Scientist: A glutamate on one of the target's helices stands out, sitting close to an aspartate of the binder despite their like charge. The target is YhcF, a bacterial GntR-family transcriptional regulator, and the binder is a nanobody, with each chain numbered sequentially.

Target: MEYHFTNDKPIYLQLIDYFKAQIISGELPEGSRLDSVRDLAVKAQVNPNTMQKALSELERMGLVRTERTSGRFITDDKEMITNMKKEVAESEIAAFLERMKALGFDKEEVIKIIEEE

Starting nanobody: EVQLVESGGGLVQPGGSLRLSCAASGFEISLWAMSWVRQAPGKGLEWIGHIADYGLTKYNPSLESLVTISRDNSKNTLYLQMNSLRAEDTATYYCARAQFGSFDPFNPLALDVWGQGTTVTVSS

Colleague: The structures and binding outcomes here are all predictions, with no measurements behind them. Each variant is built from and compared with the best design so far, the reference.

Scientist: What does Pro105Tyr do in the binder's CDR3?

Colleague: Computed binding goes up, and this variant becomes the reference. Proline has no steady contact with the target, whereas tyrosine forms a hydrogen bond to that glutamate, Glu87. Offering the carboxylate a donor probably explains the gain.

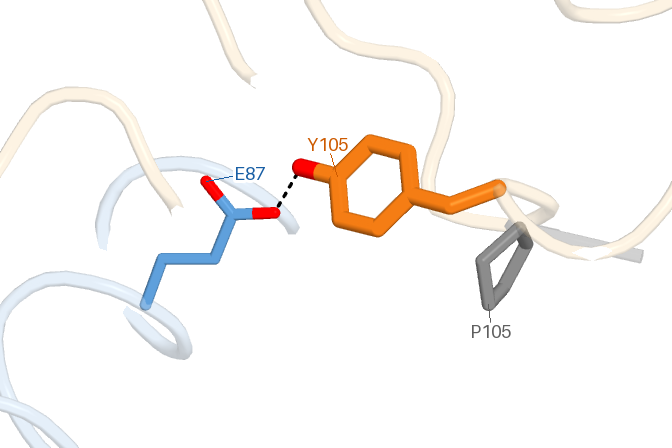
Pro105Tyr is shown near target Glu87, with the old side chain gray, the new one orange and target residues blue. Throughout, dashed lines are the polar contacts of just the one model drawn; the text goes by what most predictions agree on, which may be fewer bonds.

Scientist: And Phe103Arg, in the same loop?

Colleague: The modelled interaction gets stronger, so the edit is kept. Phenylalanine rests against target Asn83. Arginine lies along Asn83, Lys86 and Glu87 and forms salt bridges with Glu87 and Glu90. A long, positive side chain seems well matched to this acidic stretch of helix.

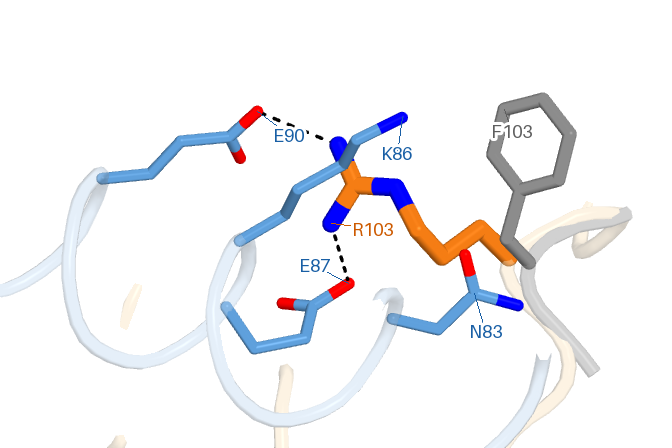
Phe103Arg is shown with target Asn83, Lys86, Glu87 and Glu90.

Scientist: What about Leu31Ile in CDR1 with Tyr54Asp in CDR2?

Colleague: Computed binding goes down sharply. In the reference, leucine meets target Leu13, Ile16 and Met61, and tyrosine covers target Glu87 and Val88. The variant cannot be placed reliably, so its contacts are unknown. Aspartate might be repelled by Glu87, but the two edits cannot be separated.

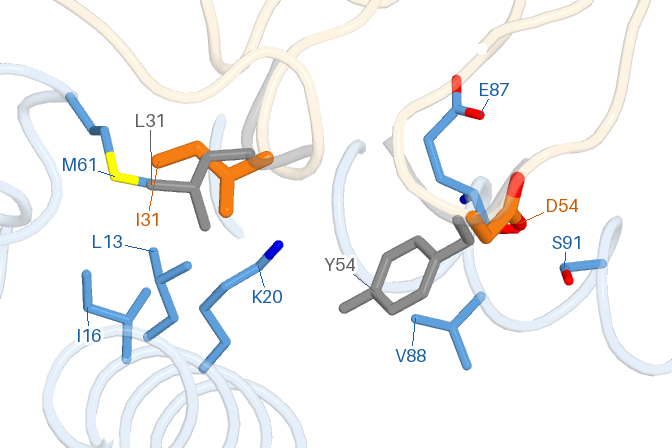
Leu31Ile and Tyr54Asp are overlaid on the reference pose, near target Leu13, Ile16, Met61, Glu87 and Val88.

Scientist: How does Trp32Arg fare in CDR1?

Colleague: It is predicted to diminish binding. Tryptophan lies against target Met61, while arginine finds no stable partner, and binder Leu31 loses Met61 too. That methionine apparently favors a broad, nonpolar neighbor.

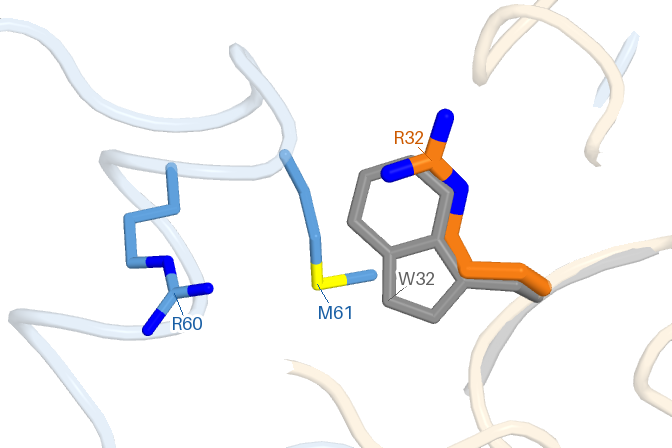
Trp32Arg is shown beside target Arg60 and Met61.

Scientist: And Glu28Met, also in CDR1?

Colleague: The modelled interaction gets weaker. Glutamate hydrogen-bonds to target Tyr12 and contacts Leu13, but methionine only grazes Tyr12. Binder Leu31 gains contact with target Glu57, seemingly too little to compensate.

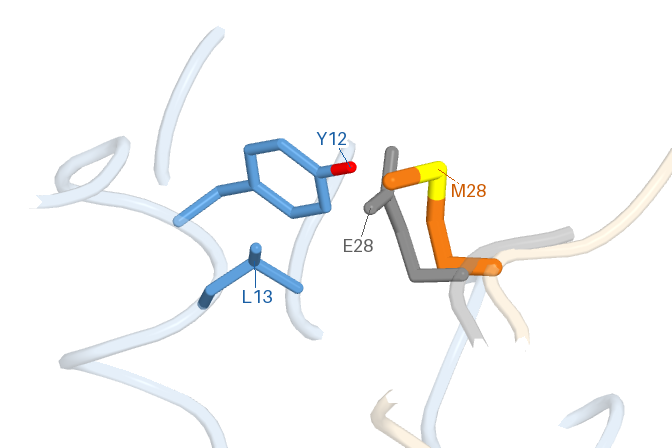
Glu28Met is shown with target Tyr12 and Leu13.

Scientist: Suppose Glu28Ile comes with Phe106Arg in CDR3?

Colleague: The pair is predicted to boost binding, and both edits join the reference. Isoleucine gives up the hydrogen bond but nestles against target Tyr12, Leu13 and Glu57, a fit that methionine lacks. Binder position 106 has no steady target contact before or after. Isoleucine's fit is a plausible explanation, though neither edit is tested alone.

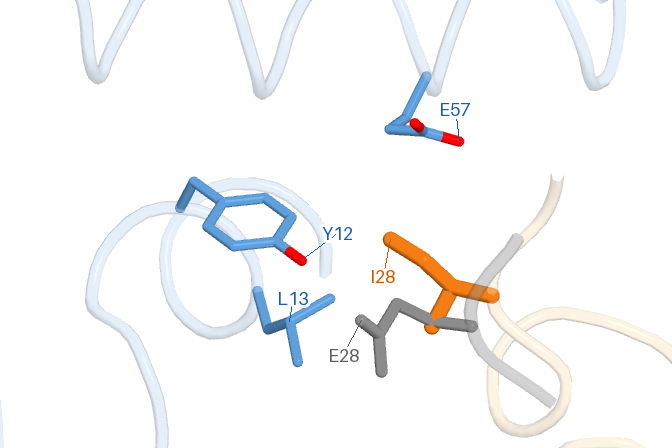
Glu28Ile is shown among target Tyr12, Leu13 and Glu57.

Scientist: What happens with Gly26Ala in CDR1 plus Arg103Thr?

Colleague: The modelled interaction gets much weaker. Glycine's faint contact with target Arg60 disappears. Threonine keeps target Asn83 but loses Lys86 and the salt bridges to Glu87 and Glu90. Losing those charge pairs is probably costly, although alanine could also disturb its loop.

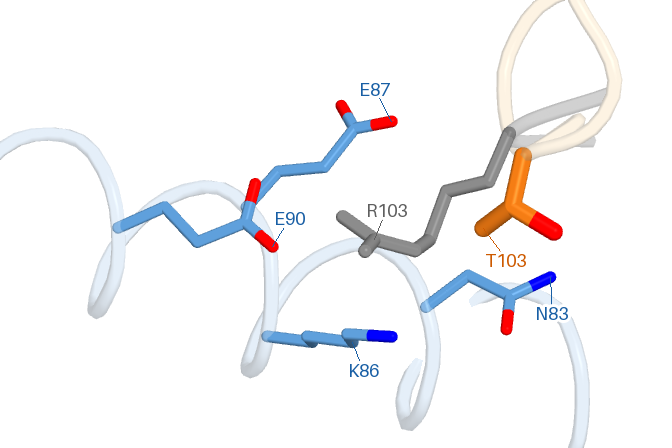
Arg103Thr is shown with target Asn83, Lys86, Glu87 and Glu90.

Scientist: And a charge reversal in CDR2, Asp53Arg?

Colleague: Computed binding goes down steeply. Aspartate pairs with target Lys20 while sitting near Glu87. Arginine pairs with Glu87 instead, but brings a positive charge close to Lys20. Salt bridges also vanish from binder Lys58 to target Glu90 and from binder Arg103 to target Glu87, suggesting that the newcomer upsets an existing charge network.

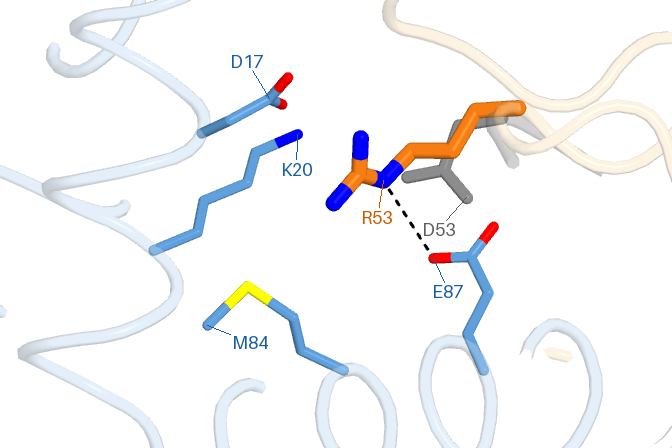
Asp53Arg is shown amid target Asp17, Lys20, Met84 and Glu87.

Scientist: What does Phe100Met do in CDR3?

Colleague: It is predicted to diminish binding. Phenylalanine sits among target Met61, Leu63, Met80 and Met84, of which methionine retains only Met61 and Met80. Binder Tyr54 also loses contact with target Glu87. A rigid ring probably fills this hydrophobic patch better than a slender, flexible chain.

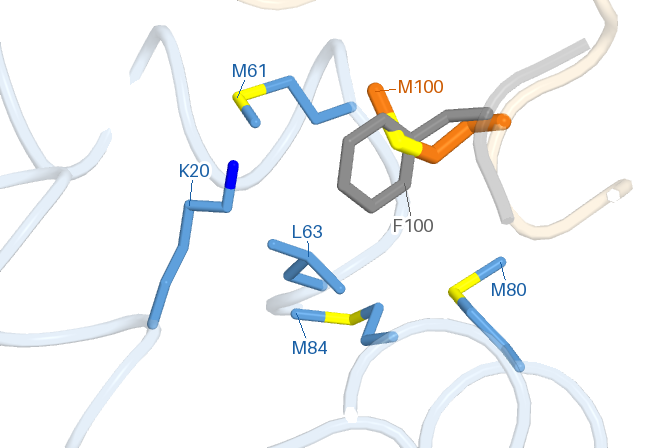
Phe100Met is shown with target Lys20, Met61, Leu63, Met80 and Met84.

Scientist: How about Ile28Phe together with Tyr54Asp?

Colleague: The modelled interaction gets far weaker. Isoleucine contacts target Tyr12, Leu13 and Glu57, and tyrosine contacts target Glu87 and Val88, but the variant's placement is too uncertain to say what survives. Both variants carrying Tyr54Asp behave this way, which casts suspicion on it without isolating it.

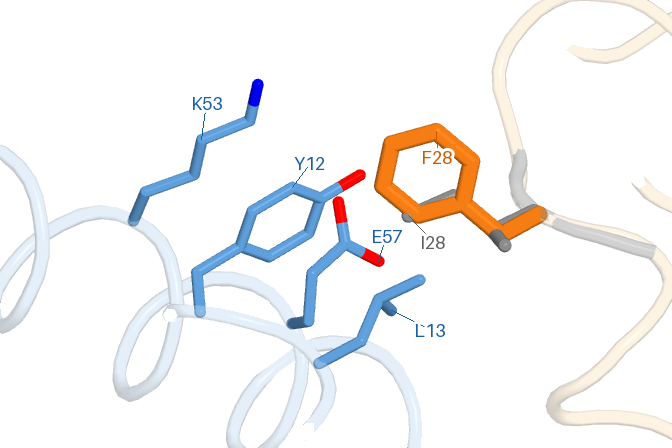
Ile28Phe is overlaid on the reference pose, near target Tyr12, Leu13, Lys53 and Glu57.

Scientist: And Ile28Trp by itself?

Colleague: Computed binding goes down. Tryptophan keeps target Tyr12 and Leu13 and adds a hydrogen bond to Tyr12, yet loses Glu57. The compact, branched isoleucine appears to fit this surface better.

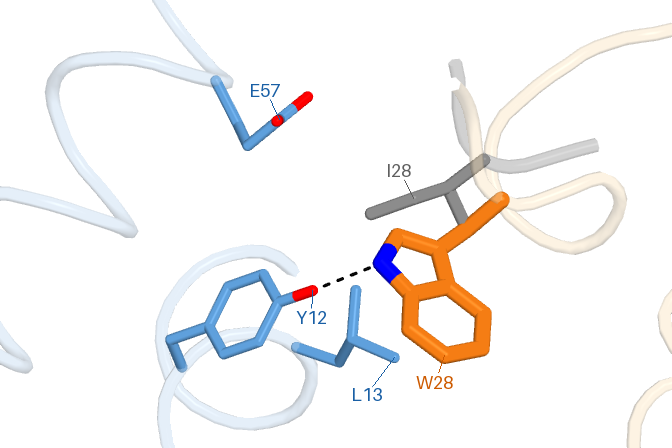
Ile28Trp is shown beside target Tyr12, Leu13 and Glu57.

Scientist: What comes of Leu56Phe in CDR2?

Colleague: The modelled interaction weakens. Leucine leans on target Glu90 and Ala94, whereas phenylalanine meets Ser91 instead, and binder Lys58 loses its salt bridge to target Glu90. The ring may be too bulky for leucine's place.

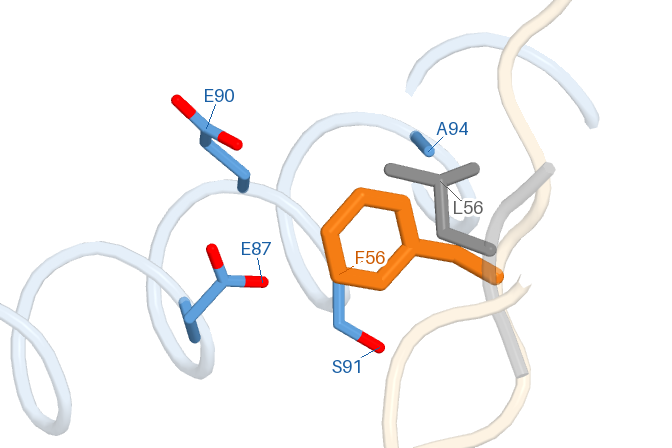
Leu56Phe is shown with target Glu87, Glu90, Ser91 and Ala94.

Scientist: What if Ala52Lys in CDR2 accompanies Arg103His?

Colleague: Together they are predicted to diminish binding greatly. Alanine only brushes target Glu87, while lysine forms salt bridges with Glu87 and Glu90. Histidine, however, gives up arginine's bridges to those same residues and just skims Asn83. Binder Ile28, Tyr54 and Leu56 also lose target Leu13, Glu87 and Glu90, respectively. Where the positive charge sits seems to matter, though either edit could contribute.

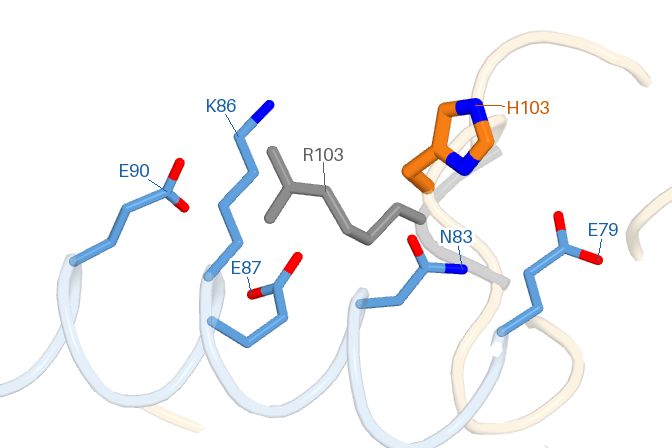
Arg103His is shown with target Glu79, Asn83, Lys86, Glu87 and Glu90.

Scientist: How does Trp32Tyr compare?

Colleague: Computed binding goes down. Tryptophan presses against target Arg60 and Met61 in the current reference, and tyrosine hardly reaches either. Its smaller ring probably covers too little surface.

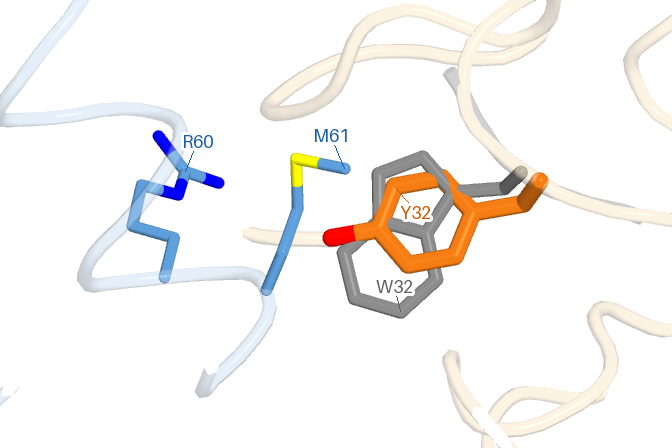
Trp32Tyr is shown beside target Arg60 and Met61.

Scientist: And Ala52Ile?

Colleague: Computed binding is about the same, so the reference keeps alanine. Isoleucine turns a glancing contact with target Glu87 into a fuller one, and the contacts don't explain why that brings no gain.

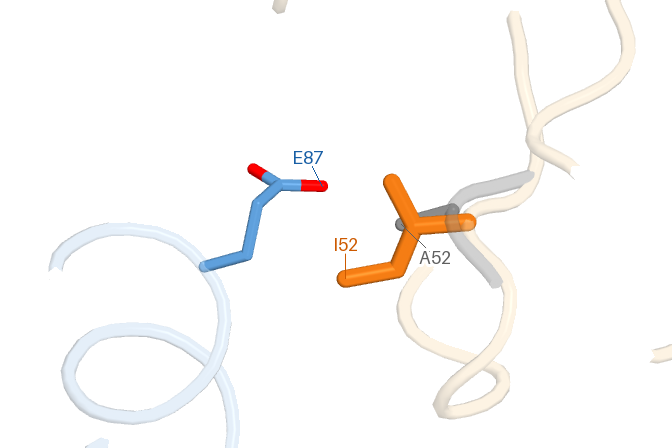
Ala52Ile is shown next to target Glu87.

Scientist: What about Trp32Tyr combined with Arg103Asn?

Colleague: The modelled interaction gets much weaker. Tyrosine again scarcely reaches target Arg60 and Met61. Asparagine hydrogen-bonds to target Asn83 but loses arginine's contacts with Lys86, Glu87 and Glu90. The drop exceeds that of Trp32Tyr alone, so Arg103Asn likely adds its own cost through the missing salt bridges.

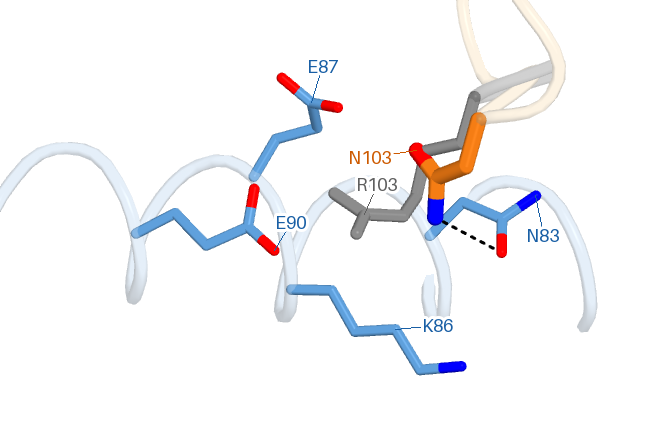
Arg103Asn is shown with target Asn83, Lys86, Glu87 and Glu90.

Scientist: Which design ranks best overall?

Colleague: The one carrying Glu28Ile, Phe103Arg, Pro105Tyr and Phe106Arg. Its predicted binding is far stronger than the starting nanobody's, and its interface is modelled with confidence.

Final nanobody: EVQLVESGGGLVQPGGSLRLSCAASGFIISLWAMSWVRQAPGKGLEWIGHIADYGLTKYNPSLESLVTISRDNSKNTLYLQMNSLRAEDTATYYCARAQFGSRDYRNPLALDVWGQGTTVTVSS

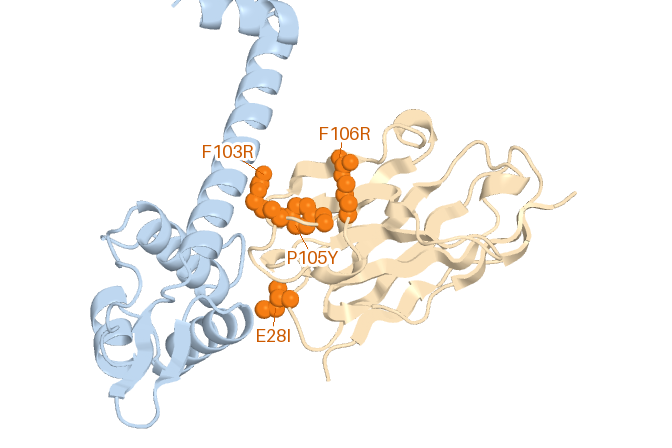
The final complex is shown with the target pale blue, the binder pale orange and the side chains that differ from the start as orange spheres.

Scientist: So what does this target want from a binder?

Colleague: Around target Glu87 and Glu90, the predictions favor a long, positive side chain at binder position 103 and a hydrogen-bonding tyrosine at 105. They also favor preserving the salt bridges from binder Asp53 to target Lys20 and from binder Lys58 to target Glu90. The backbone of binder Gly101 adds a hydrogen bond to target Asn83.

For nonpolar contact, they favor a binder with compact Ile28 against target Tyr12 and Leu13, broad Trp32 over target Met61, and aromatic Phe100 in the methionine-rich patch. Leucine suits binder position 56, and Leu31 and Tyr54 seem worth keeping, though the evidence for those two comes only from paired edits.

On the binder, the predictions argue against shorter side chains lacking a firm positive charge at 103, arginine at 32 or 53, smaller replacements at 32 or 100, bulky rings at 28 or 56, and probably an acidic residue at 54.